The starting design is an 82-residue minibinder of three helices, modelled against a bacterial CBS domain-containing protein.

Target sequence: MKVQDVIETNACFLHEEDTILHASKFMKEERIRNLPVVDQNKKLVGLITLREIIETMFHNPDQILVRSAMLKQEQVVSVTQDIDLTQAIKIMMENKFGCLPVIDTKGILIGIISEANLLKVLQKYASLPLKS

Starting design: ERERRRFAFFRRRDQFDDLLIELYFELIQAFNGGDSREERERIFRRLMARLARENGMDDEEIEEIAEFIWDAVERAEKRSRR

Here is the predicted structure of the unmutated complex.
Amino acid sequence: MKVQDVIETNACFLHEEDTILHASKFMKEERIRNLPVVDQNKKLVGLITLREIIETMFHNPDQILVRSAMLKQEQVVSVTQDIDLTQAIKIMMENKFGCLPVIDTKGILIGIISEANLLKVLQKYASLPLKS
Amino acid sequence: ERERRRFAFFRRRDQFDDLLIELYFELIQAFNGGDSREERERIFRRLMARLARENGMDDEEIEEIAEFIWDAVERAEKRSRR
Repeated sequence: MKVQDVIETNACFLHEEDTILHASKFMKEERIRNLPVVDQNKKLVGLITLREIIETMFHNPDQILVRSAMLKQEQVVSVTQDIDLTQAIKIMMENKFGCLPVIDTKGILIGIISEANLLKVLQKYASLPLKS
Repeated sequence: ERERRRFAFFRRRDQFDDLLIELYFELIQAFNGGDSREERERIFRRLMARLARENGMDDEEIEEIAEFIWDAVERAEKRSRR
């Protein structure tokens, strides 16, 4: 099973020039906790998680740009869609990441893998303990 | 599955995250730019106590939210002092 089998291709994303207020409202309204950040060519340049949002609480979030608060590309681990799912899970577990952005060979964002996606896969292939 | 001992907690994960975002919006309205650490902590404690009562949170949920937020506050303060 590969990453492409479980990827969320309609993933929401942010641009660097979005405000943190926009990002926080988007997380609240869509119930999303991890948002990739892209440039104008949809290349992955960063990641905003709930932690980055909360770290801005001392400032006016309408005046803070996503690029100022985001985890930068060098701090973000991403994968390609043809990697084995077990390798992606290992990366997430070893680094305690809540999601992994999925990019093509040019760095263009294709989608994400999240804990929610992985739980759906687990539910499909494993019975709940109460059913066993 | 180290650190996954919170399977029951995982069923509350969306509730936890929703509460964190709600608390975030209340904190940014309550904090002033010149507040000392002690003033921010007092504001935080007051808001947490209110939200805990309003949401029926148990002590474990309160502690997890408080630890998450205070760790984030400490990281933000470190960056500001550079």

The binder's first helix lays L20, I21, Y24, F25, L27 and I28 across a largely helical surface that includes target S24, K28, L50, I54 and M57, while binder D18 pairs with target R31 and R33. The second helix reaches target F58, and the third forms salt bridges with target R51 and E55. Every structure and outcome described here is computed, and none comes from measurement. Each candidate is made from the best design so far and compared with it.

The first candidate carries L27F, and its predicted binding improves. Leucine at this first-helix position touches target M57, whereas phenylalanine reaches both M57 and F58. The broader ring probably covers more of this hydrophobic patch, and the mutation is carried forward.

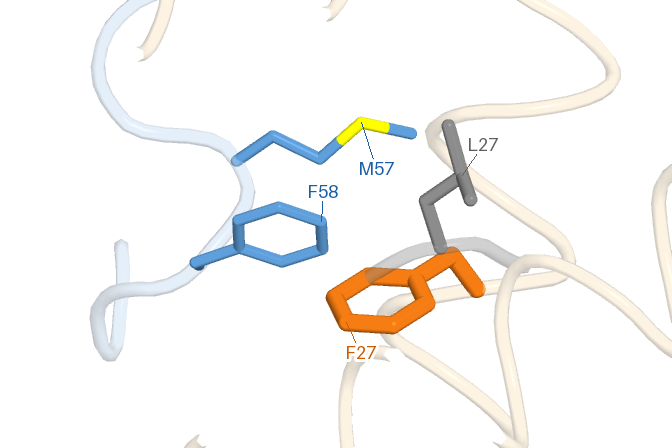
L27F beside target M57 and F58, with the old side chain gray, the new one orange and target residues blue. Only one of the repeated predictions is pictured each time, with dashes for its possible hydrogen bonds; the discussion ignores those that don't recur across predictions.

Put simply, I69L is predicted to make the binder hold less tightly. Isoleucine in the third helix rests against target I54, which leucine only grazes. The two are equal in size, so the position of the branch seems to matter. I69 stays.

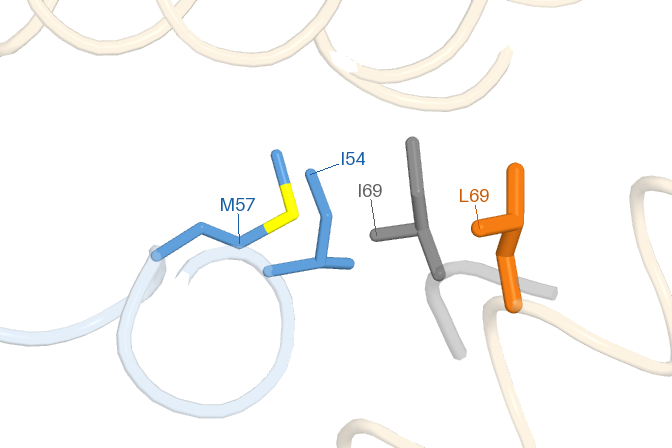
I69L near target I54 and M57.

In the A72K variant, the modelled association is weaker than in the best design so far. Alanine sits against target E55, but lysine hardly reaches that residue despite its opposite charge. Binder D71 also loses its salt bridge to target R51, suggesting that the long side chain disturbs the third helix's fit. The mutation is dropped.

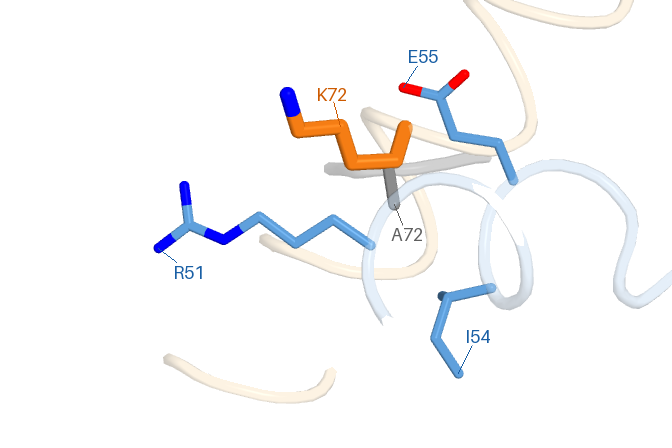
A72K among target R51, I54 and E55.

With L20F, predicted binding worsens. This first-helix side chain exchanges target L50 for I54, and binder L23 and F68 lose their contacts with target M57 and R51, respectively. The ring may be too bulky to fit without shifting its neighbours, and leucine is retained.

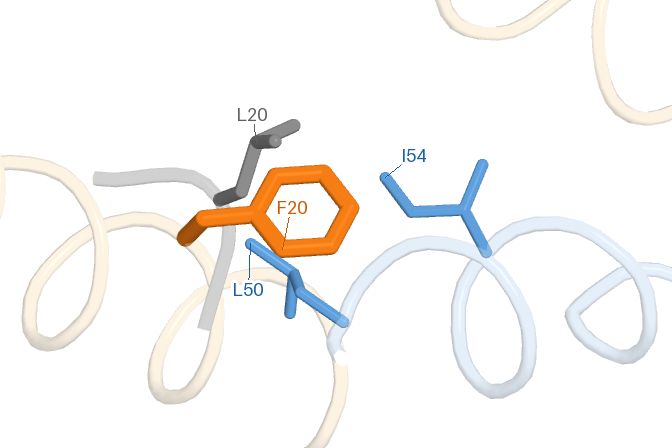
L20F beside target L50 and I54.

F44D is expected to loosen the binder's hold greatly. Phenylalanine in the second helix lies against target M57; with aspartate, the complex can no longer be modelled reliably. A charge in this nonpolar setting would be costly to bury and might also unsettle the helical bundle. F44 stays.

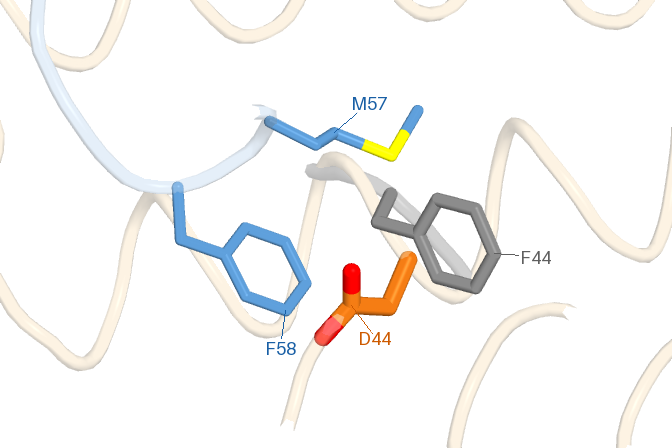
F44D near target M57 and F58, with the variant laid onto the earlier design's pose.

In the I69V variant, the computed interaction is stronger. Valine preserves the contact with target I54, which binder L20 and A72 now also reach. It shares isoleucine's branch next to the backbone, which leucine lacks, and its smaller size may let the helices settle closer. This becomes the best design so far.

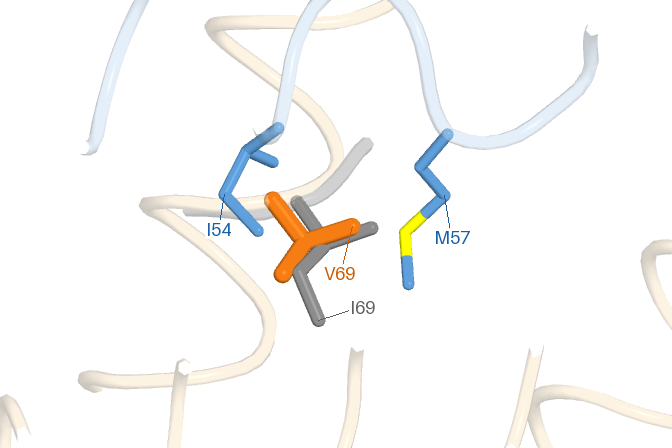
I69V near target I54 and M57.

The next candidate combines L20V, F27Q and F68L, and predicted binding falls sharply. Valine touches both target L50 and I54, but glutamine gives up target F58, and leucine at 68 gives up target R51. Removing two aromatic rings plausibly thins the interface, although no single mutation can be blamed. None is kept.

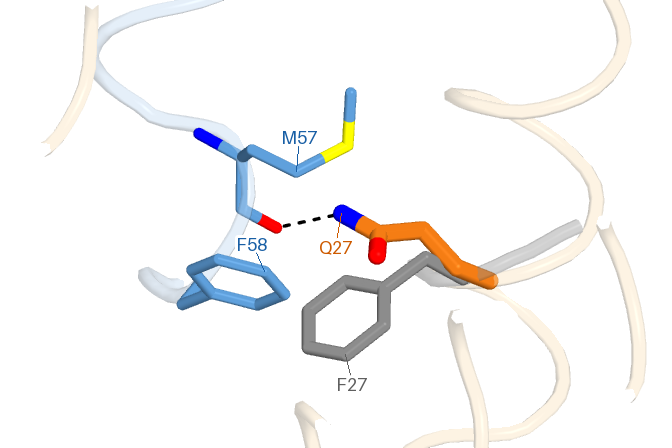
F27Q beside target M57 and F58.

Y24L is predicted to make the binder hold far less tightly. From the middle of the first helix's binding face, tyrosine spans target S24, I53, I54 and M57. With leucine, no dependable binding arrangement emerges, presumably because the shorter side chain cannot fill that space. Y24 stays.

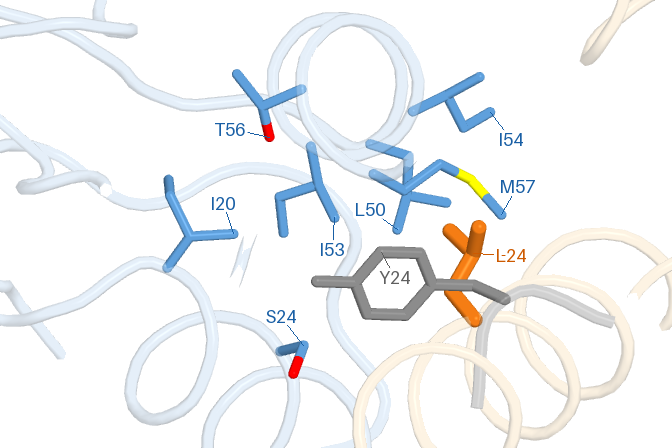
Y24L among target I20, S24, L50, I53, I54, T56 and M57.

In the A72L variant, modelled binding is weaker. Leucine touches the same target residues as alanine, R51, I54 and E55, but binder F68 loses R51 and I54, and binder L20 loses I54. As with lysine, extra bulk appears to displace the neighbours, so alanine remains.

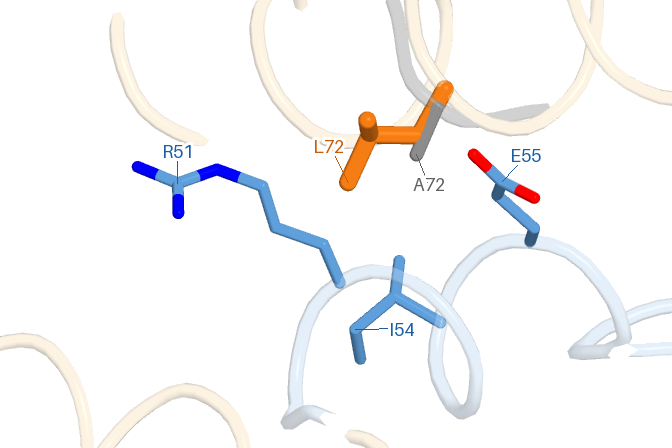
A72L among target R51, I54 and E55.

With F10T, predicted binding holds about level. Phenylalanine near the start of the first helix touches target L119, while threonine finds no lasting partner. That outlying contact seems dispensable, but the mutation brings no gain and is not adopted.

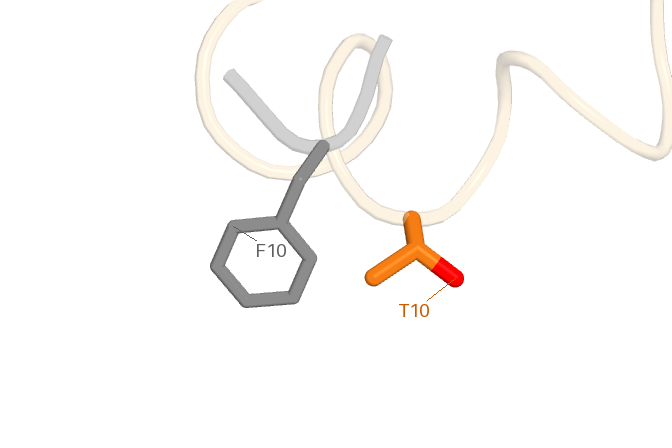
F10T, with the old binder laid onto the new pose and no target residue close enough to be drawn.

L23K is expected to weaken the binder's grip severely. This first-helix leucine has no persistent target contact in the best design so far, yet lysine leaves the binder's placement uncertain. Lost contacts cannot explain this; the leucine may instead support the fold or the hydrophobic surface around it. It is retained.

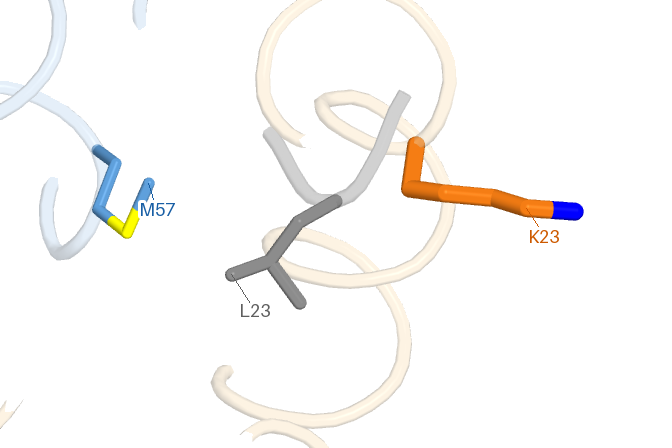
L23K near target M57.

In the F10L variant, the computed association is weaker. Like threonine, leucine loses target L119, so the contacts do not explain why the two fare differently. F10 stays.

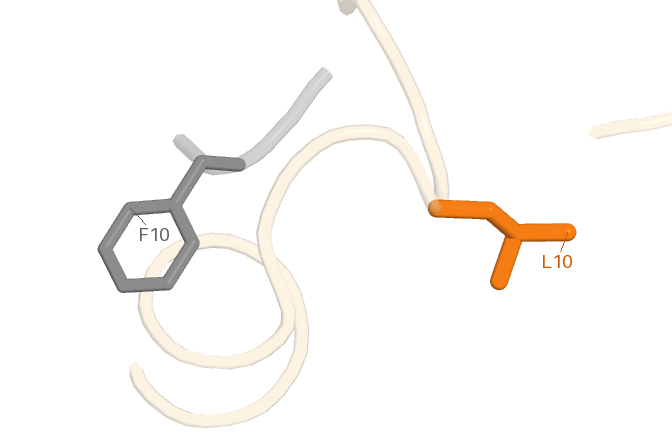
F10L, with the old binder laid onto the new pose and no target residue near enough to appear.

For F25Y, the prediction is a large loss of binding. Phenylalanine in the first helix lies against target S24, K25 and K28, and tyrosine keeps only the two lysines. Its added hydroxyl may be hard to accommodate, pushing the ring away from S24. The mutation is discarded.

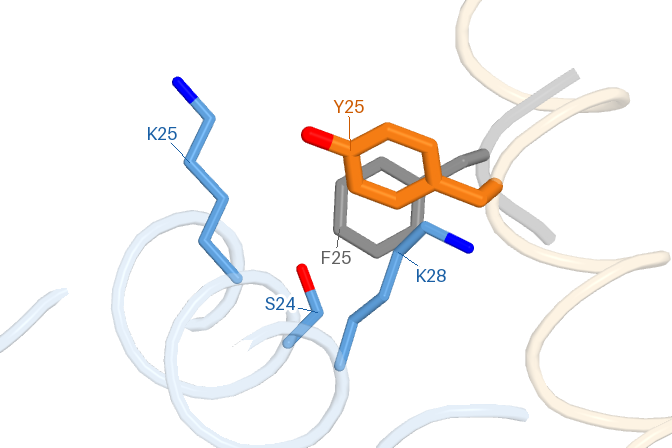
F25Y beside target S24, K25 and K28.

Together, I28H, F31M and R40K are predicted to tighten the binder's hold. At 28 in the first helix, histidine keeps isoleucine's contact with target P61, adds one with M57, and hydrogen-bonds to the backbone of target M57 and H59. Methionine in the following loop gives up phenylalanine's contact with target H59, while lysine in the second helix preserves arginine's hydrogen bond to the target F58 backbone. Binder Y24 also gains a hydrogen bond to target T56. The new polar contacts offer a plausible explanation, but no mutation is tested alone. All three are carried forward.

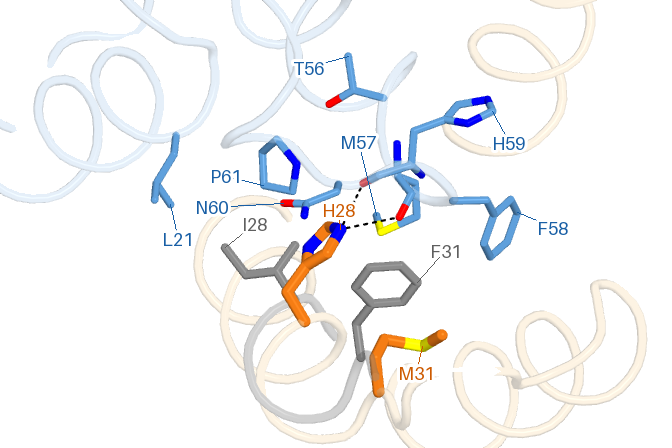
I28H and F31M near target T56, M57, F58, H59, N60 and P61.

In the variant with D17N, A76F and E77L, modelled binding is weaker. Asparagine in the first helix loses aspartate's contact with target R33. In the third helix, phenylalanine extends from target E55 to T56, H59, I64 and A69, and leucine brushes target H59. The wider footprint may not repay the loss of an acid beside an arginine, though the effects cannot be separated. The set is dropped.

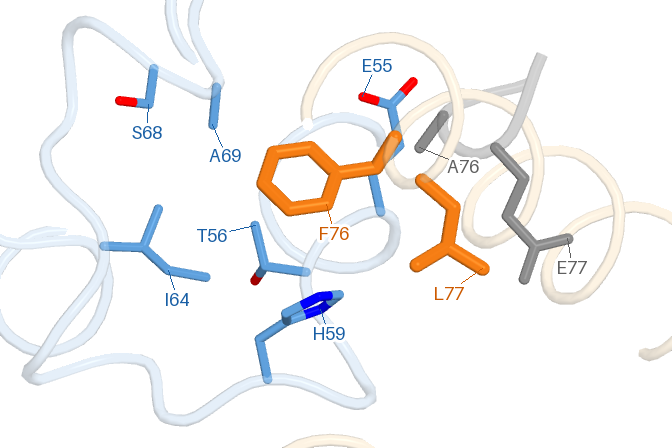
A76F and E77L near target E55, T56, H59, I64, S68 and A69.

With D18E, predicted binding is essentially unchanged. Both acids form salt bridges from the first helix to target R31 and R33, whose flexible side chains can probably accommodate the extra length. D18 is retained.

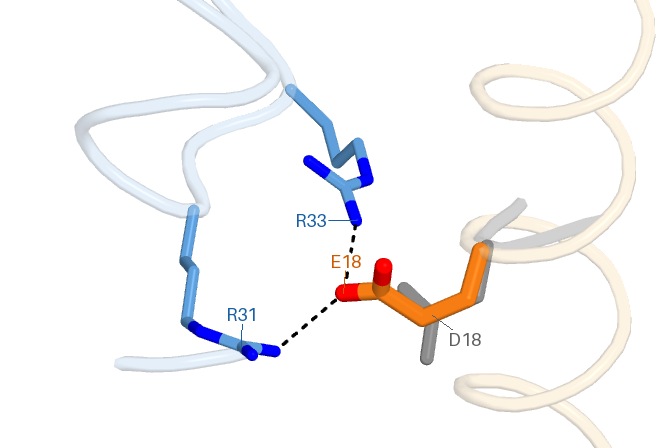
D18E beside target R31 and R33.

R13K is expected to leave the binder holding much as before. By this stage the first-helix arginine only skims target E115, and lysine makes no lasting contact, so there seems little to lose. R13 stays.

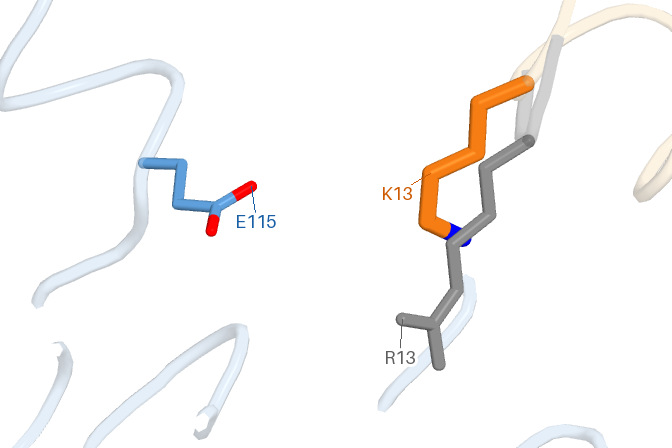
R13K near target E115.

In the variant with I21Q, F25Y and R37I, the computed interaction is much weaker. Glutamine keeps target L50 but loses K28, and tyrosine retains only target K28. Isoleucine in the second helix touches target F58, as arginine does. Since F25Y alone is already very costly, it may account for much of the decline, leaving the other two effects uncertain. None is adopted.

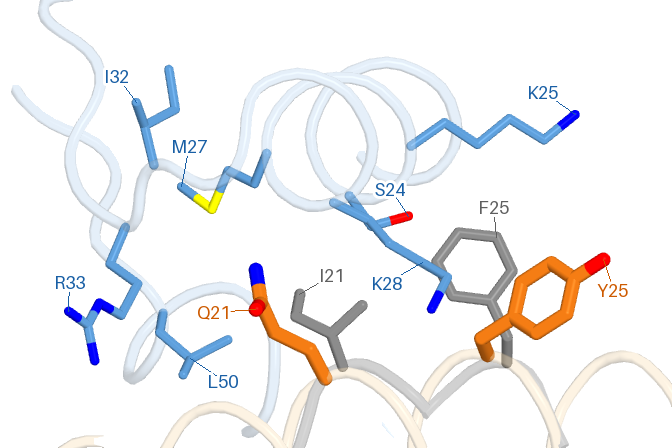
I21Q and F25Y among target S24, K25, M27, K28, I32, R33 and L50.

The best design overall carries L27F, I28H, F31M, R40K and I69V. Its interface is modelled with confidence, and its predicted binding is far better than that of the starting design.

Final design: ERERRRFAFFRRRDQFDDLLIELYFEFHQAMNGGDSREEKERIFRRLMARLARENGMDDEEIEEIAEFVWDAVERAEKRSRR

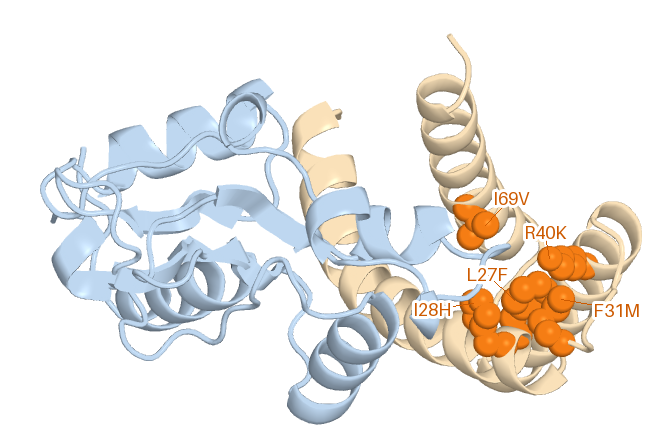
The final complex, with the target pale blue, the binder pale orange and the side chains that differ from the start as orange spheres.

For this target, the predictions favor aromatic coverage of the surface running from target S24 to M57 and F58, supplied by binder Y24, F25, F27 and F44. Around target I54, they favor compact side chains: leucine at binder position 20, valine at 69 and alanine at 72. At the edges, the favored design offers the target backbone hydrogen bonds from H28 and K40, a pair whose benefit is seen only jointly with M31. It also places acids against target R31, R33 and R51, with either acid serving at binder position 18, and a base against target E55. The predictions argue against charge at binder positions 23 and 44, leucine at 10, 24 or 69, a hydroxyl on the ring at 25, and added bulk at 20 or 72.